Mutating a nanobody against a NinB family protein

The target was a NinB family protein from Oceanospirillaceae: MAKEITIHPDSTAQQRFTALKQFMLEALTGGPISVLIRRPSRSREQEKLYHKLIAVISDQVVFETWRPDSDPGRVVYLFDRRRRRKYKPEIWKALLVDQFEQERAAMGQPLRKPGHVVPALDGSGRLVSVRPSTTGFSVSEGSDFIEFIYAYGVELGVQWPATAEEIAAAEREWIASNRGEAA

The starting nanobody, numbered sequentially rather than by an antibody scheme, was: QVQLVETGGGLVQAGGSLRLSCAASGSTRLIHEMGWFRQAPGKEREFVATIEFVNGETYYADSVKGRFTISRDNGKNMVYLQMHSLKPEDTAIYYCAARLPTLPSSSESEEYWGQGTQVTVSS

All structures and binding effects here are computed, and only experiments could confirm them.

The first round combined E33L in CDR1 with P101T in CDR3 and was predicted to be damaging. The nanobody's Glu33 had hydrogen-bonded to the target's Thr65 and the backbone of Trp66, while its Pro101 lay against the target's Val61 and Phe63. Leucine cannot make such side-chain bonds, and threonine is more polar than proline. The variant could not be placed reliably, so either change might have been responsible. The starting design remained the current lead.

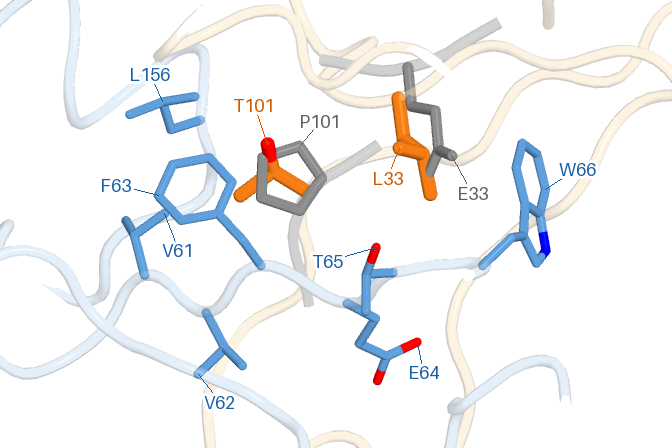
E33L and P101T near the target's Val61, Phe63, Thr65 and Trp66, with old side chains gray, new ones orange and target residues blue. Each close-up shows one of several predicted models, with close polar atoms joined by dashes; some don't hold up in repeat predictions, and the text doesn't count them.

E111K, in CDR3, was predicted to be neutral and was not kept. Glutamate and lysine both rested against the target's Trp66, suggesting that this contact depended little on charge.

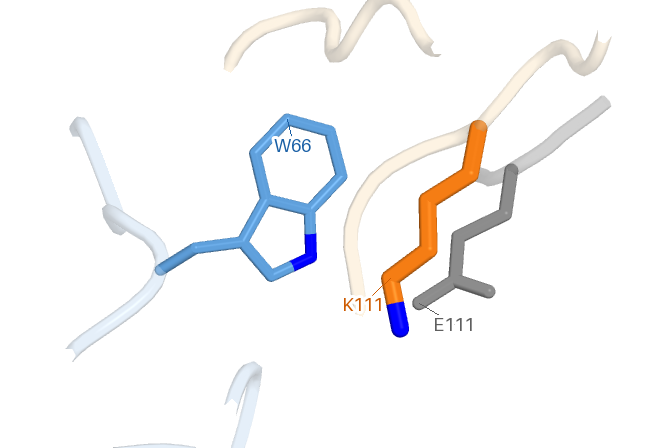
E111K beside the target's Trp66.

The CDR3 pair A98E and L103Q was computed to be unfavorable. The nanobody's Ala98 had only grazed the target's Trp66, and its Leu103 had leaned on the target's Gly157. Both mutations replaced nonpolar groups with polar ones, which are costly to bury, but no dependable model of the complex emerged to test that explanation.

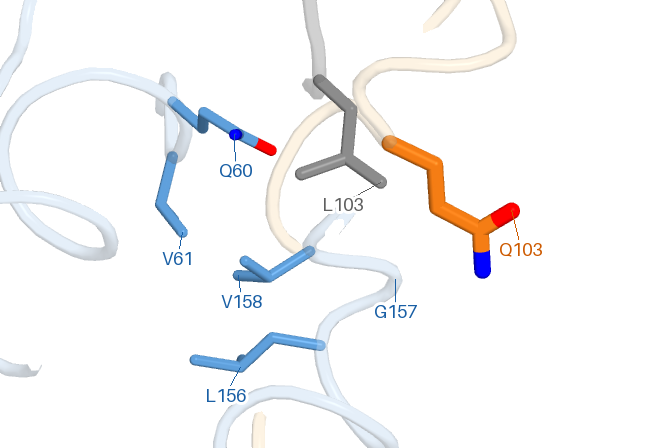
L103Q near the target's Val61, Gly157 and Val158.

P104E, also in CDR3, was predicted to be strongly advantageous. Proline had simply rested against the target's Gln60. Glutamate formed a salt bridge with the target's Lys86, contacted Val62, and made hydrogen bonds through its backbone with Gln60 and Arg84. The gain probably had two sources: an acid suited this basic patch, and replacing proline supplied a backbone NH able to donate a hydrogen bond. This variant became the current lead.

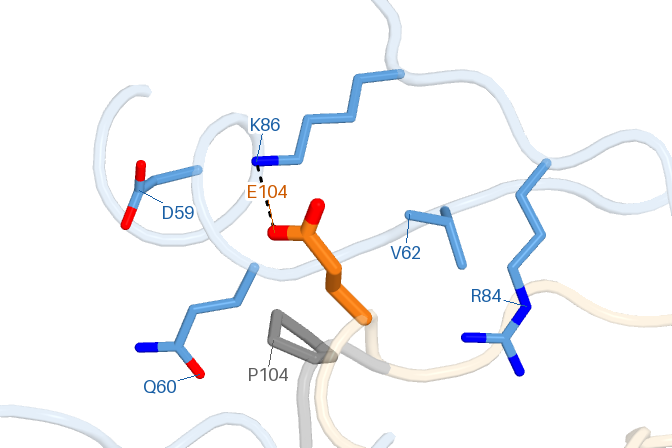
P104E among the target's Gln60, Val62, Arg84 and Lys86.

G35W, in CDR1, was predicted to be deleterious. Glycine had scarcely reached the target's Trp66, whereas tryptophan pressed against both Trp66 and Phe79. However, the nanobody's Glu33 lost its hydrogen bonds to the target's Thr65 and Trp66, and its Arg99 came close to the target's similarly charged Arg82. The large ring seemed to win its contacts by disturbing the surroundings.

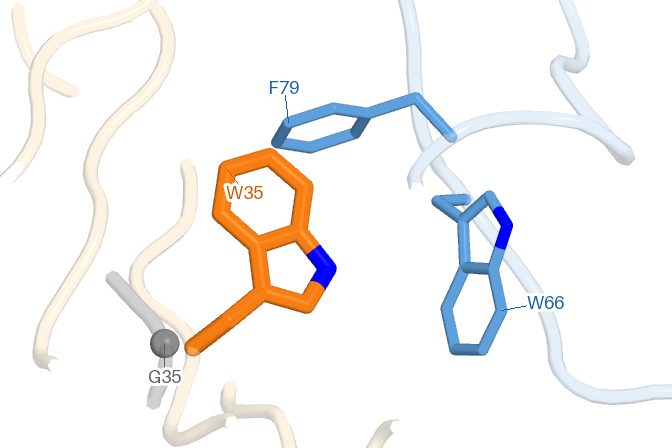
G35W beside the target's Trp66 and Phe79.

The next round paired P101Y with S107P in CDR3 and was predicted to be beneficial. In the current lead, Pro101 had touched the target's Phe63 and Leu156. Tyrosine reached Val61, Phe63, Tyr87 and Trp92, a largely aromatic cluster well suited to another ring. The nanobody's Ser107 had lacked a steady partner, while Pro107 accepted a backbone hydrogen bond from the target's Arg81. This round alone could not apportion the credit, and both mutations joined the current lead.

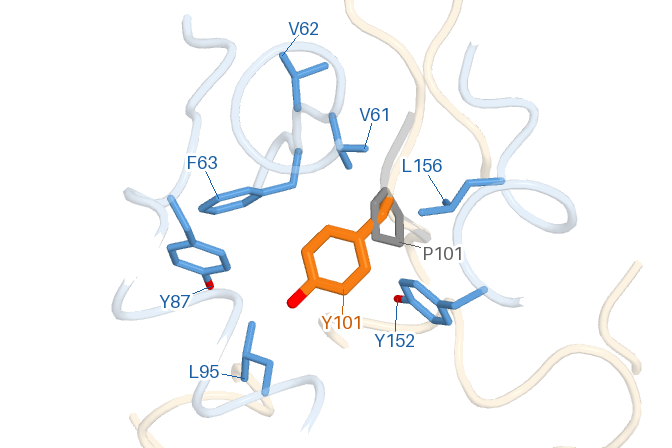
P101Y near the target's Val61, Phe63, Tyr87 and Leu156.

R99P with E111S, both in CDR3, was computed to be highly unfavorable. Proline preserved Arg99's contacts with the target's Glu64 and Trp66 but lost its hydrogen bond to the Thr65 backbone, while Ser111 settled against the target's Trp66. The whole nanobody shifted, breaking hydrogen bonds from CDR1 to the target's Tyr152 and Glu155. Proline may have distorted the base of CDR3, although its effect was not isolated.

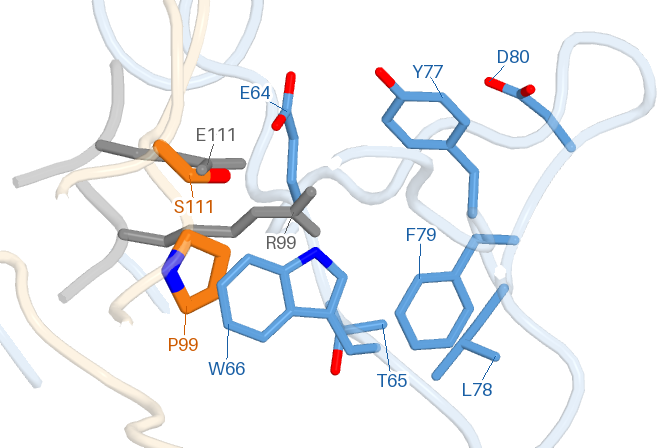
R99P and E111S near the target's Glu64, Thr65, Trp66 and Phe79.

Y101K was predicted to be damaging. Lysine still reached the target's Val61 and Trp92 but gave up tyrosine's contacts with Phe63 and Tyr87. A flexible, charged chain was probably a poor substitute for a flat ring among these aromatic residues.

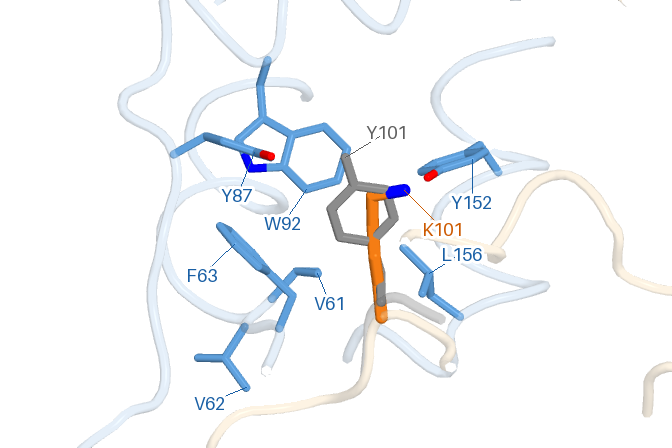
Y101K among the target's Val61, Phe63, Tyr87 and Trp92.

R99L with E111D was predicted to be tolerated, leaving the current lead unchanged. Leucine lay against the target's Thr65 and Trp66 without arginine's hydrogen bond, and Asp111 had no lasting contact where glutamate had been marginal. Losing that bond was therefore unlikely to explain the earlier large setback with R99P and E111S.

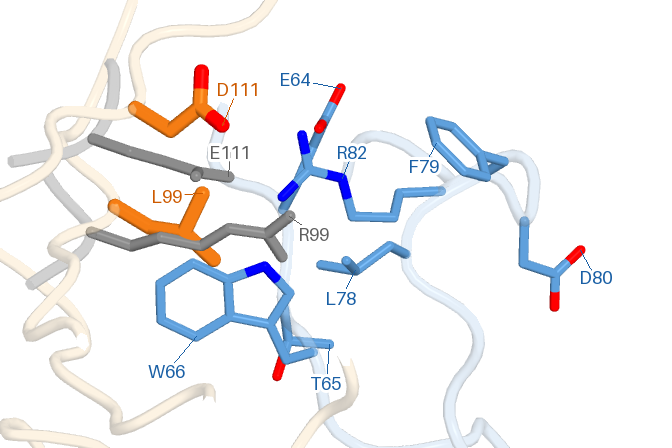
R99L and E111D near the target's Glu64, Thr65, Trp66 and Phe79.

The CDR1 mutation E33N was predicted to be neutral and was not adopted. The shorter asparagine touched the target's Thr65 but lost glutamate's hydrogen bonds to Thr65 and Trp66. The nanobody's His32 and Glu52 gained contact with that threonine, perhaps compensating. The bonds thus appeared dispensable, so their loss alone probably did not account for the G35W result.

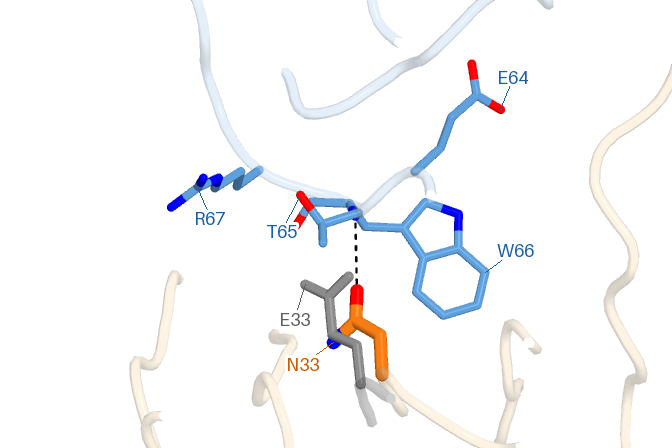
E33N beside the target's Thr65 and Trp66.

Y59D in CDR2, together with A97K in CDR3, was predicted to be severely deleterious. The nanobody's Tyr59 had covered the target's Arg67 and Pro68, but aspartate retained only Pro68, despite a charge that might have attracted the arginine. Ala97 had sat against the target's Trp66, whereas lysine met Phe79 instead. Losing the ring, crowding the tryptophan, or both could have caused the decline.

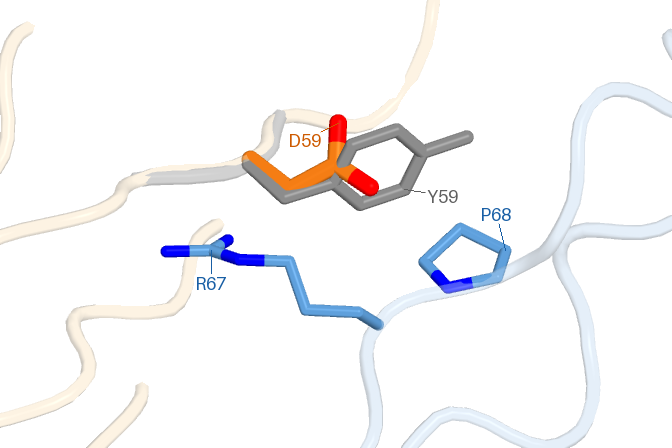
Y59D near the target's Arg67 and Pro68, with the old binder laid onto the new pose.

T102Y combined with E111K in CDR3 was computed to be favorable. Tyrosine kept threonine's backbone-to-backbone hydrogen bond with the target's Val62, added contact with Val62, Phe63, Glu64 and Arg84, and hydrogen-bonded to the last two. A ring tipped with a hydroxyl suited this mixed nonpolar and charged surface. Lys111 only brushed the target's Trp66 and had been predicted to be neutral in the starting design, so tyrosine was the likelier contributor. Both mutations were carried into the current lead.

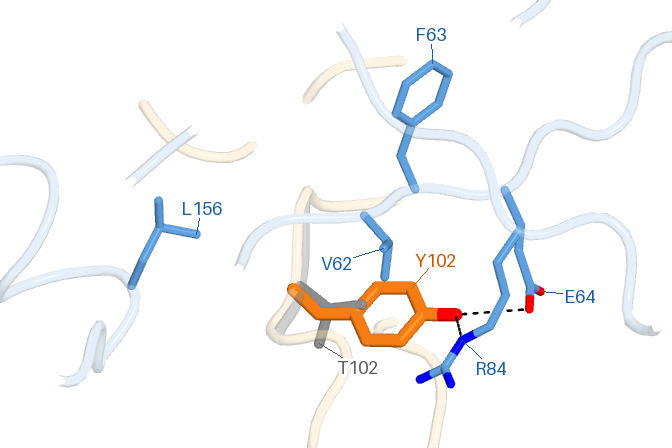
T102Y among the target's Val62, Phe63, Glu64 and Arg84.

Y59I with Y101T was predicted to be very damaging. It removed the nanobody's rings from the target's Arg67 and Pro68 and from the cluster around Phe63. Smaller, branched side chains presumably covered these surfaces less well, but the binding mode became too uncertain to assign contacts or separate the two effects.

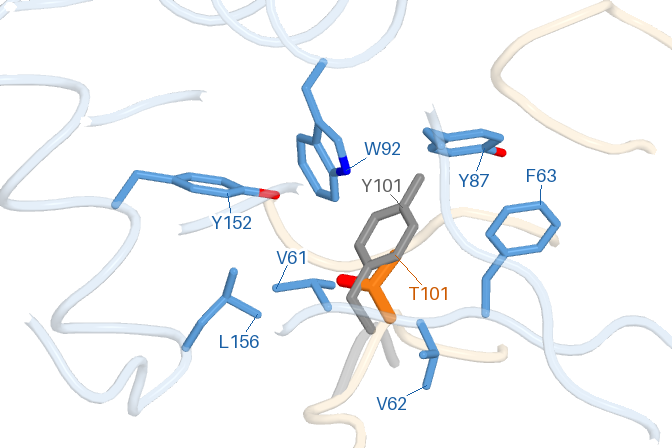
Y101T near the target's Val61, Phe63, Tyr87 and Trp92.

Y101P, which restored the starting residue, was computed to be strongly unfavorable. Proline touched the target's Val61, Phe63 and Leu156 but fell short of Tyr87 and Trp92. The nanobody moved, and its Glu57 in CDR2 lost a salt bridge with the target's Arg67. Because Pro107 was still present, this reversal isolated the value of Tyr101, which seemed to help hold the whole binder in position.

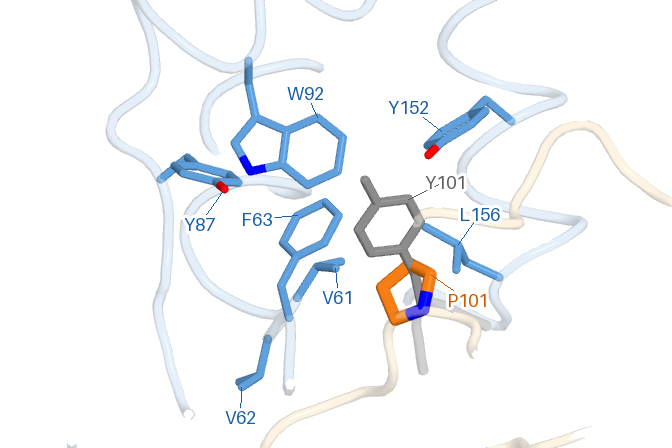
Y101P near the target's Val61, Phe63, Tyr87, Trp92 and Leu156.

R99S was predicted to be tolerated but was not retained. In the current lead, arginine formed a salt bridge with the target's Glu64. Serine bonded to that residue's backbone instead and stayed against Trp66, while the nanobody's Lys111 took over the salt bridge. This handover may have offset the loss, although the earlier leucine variant also suggested that position 99 was permissive.

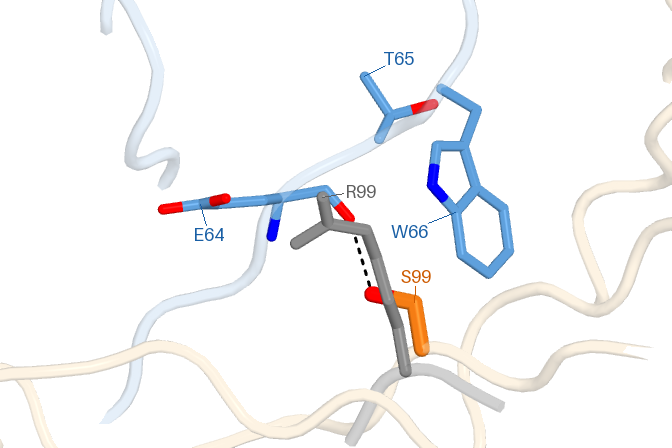
R99S beside the target's Glu64, Thr65 and Trp66.

S106D, in CDR3, was predicted to be neutral, and the current lead stood. Serine had hydrogen-bonded through its backbone to the target's Arg84, whereas aspartate found no stable partner. Other contacts were both gained and lost. Unlike at position 104, the added acid formed no salt bridge, illustrating that a charge needs a well-placed counterpart.

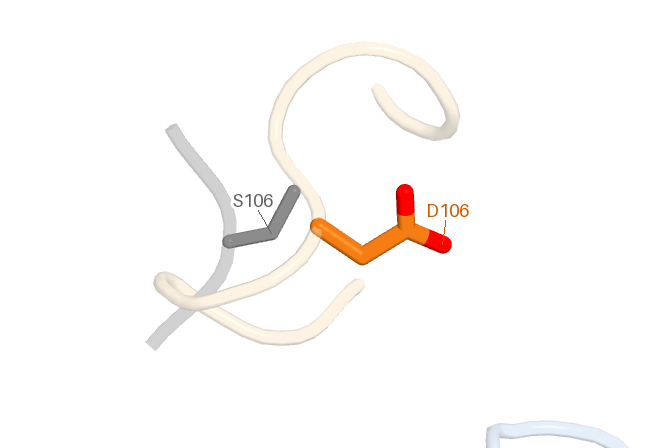
S106D, with no target residue close enough to be drawn.

The CDR1 pair L30F and G35R was predicted to be highly deleterious. The nanobody's Leu30 had nestled against the target's Tyr152, Glu155 and Leu156, and Gly35 lay just within reach of the target's Trp66. The variant yielded no trustworthy arrangement on the target. Both mutations added bulk, and crowding at position 35 would agree with G35W, but phenylalanine may also have contributed.

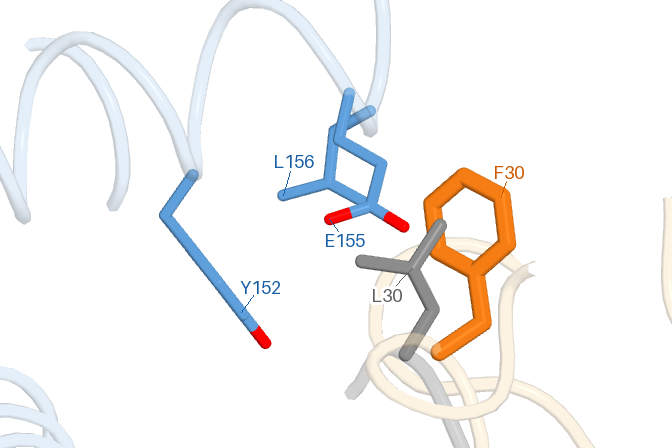
L30F near the target's Tyr152, Glu155 and Leu156, with the variant laid onto the earlier design's pose.

Y101L was computed to be unfavorable. Leucine touched the same target residues as tyrosine, namely Val61, Phe63, Tyr87 and Trp92, so the contacts alone did not explain the result. Taken with lysine and proline, it suggested that the size and flat shape of the ring mattered beyond simple hydrophobicity.

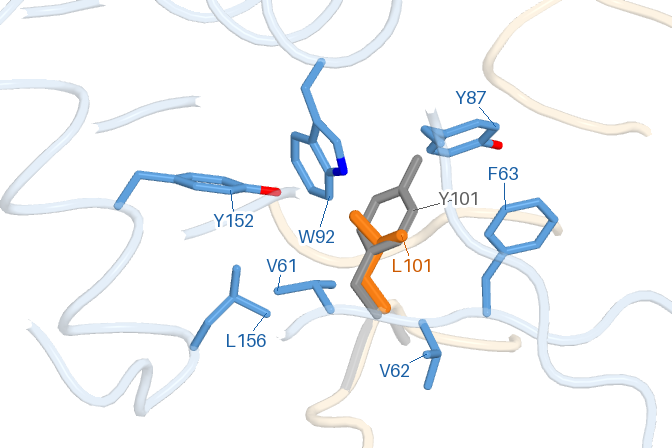
Y101L among the target's Val61, Phe63, Tyr87 and Trp92.

The best design overall carried P101Y, T102Y, P104E, S107P and E111K, all in CDR3. It was predicted to be a large improvement on the start, with a confidently modelled interface.

Its sequence was: QVQLVETGGGLVQAGGSLRLSCAASGSTRLIHEMGWFRQAPGKEREFVATIEFVNGETYYADSVKGRFTISRDNGKNMVYLQMHSLKPEDTAIYYCAARLYYLESSPESEKYWGQGTQVTVSS

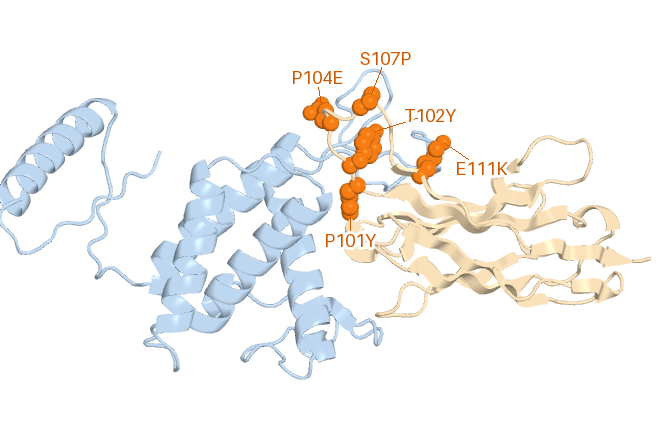
The whole final complex, with the target pale blue, the binder pale orange and side chains that differ from the start as orange spheres.

Against this target, the predictions favored a CDR3 that matched both the backbone and the side chains of the loop around the target's Val62. The binder did best with tyrosine at 101, against the target's Val61, Phe63, Tyr87 and Trp92, and with glutamate at 104, pairing with the target's Lys86 and bonding through its backbone to Gln60. Tyrosine at 102, spanning the target's Glu64 and Arg84, was also favored, though it was never tested alone.

Supporting contacts persisted from the start. The binder's Arg29 paired with the target's Glu103 and Glu155, its Leu30 met the target's Leu156, and its Leu103 met the target's Gly157. In CDR2, Glu57 and Tyr59 engaged the target's Arg67. Binder positions 33, 99, 106 and 111 accepted at least some substitutions with little predicted effect.

The predictions argued against replacing the ring at binder position 101 or adding bulk at 35, near the target's Trp66. With less certainty, because the mutations came in pairs, they also disfavored long charged side chains at 97 or 98, proline at 99, glutamine at 103, phenylalanine at 30 and the loss of tyrosine at 59.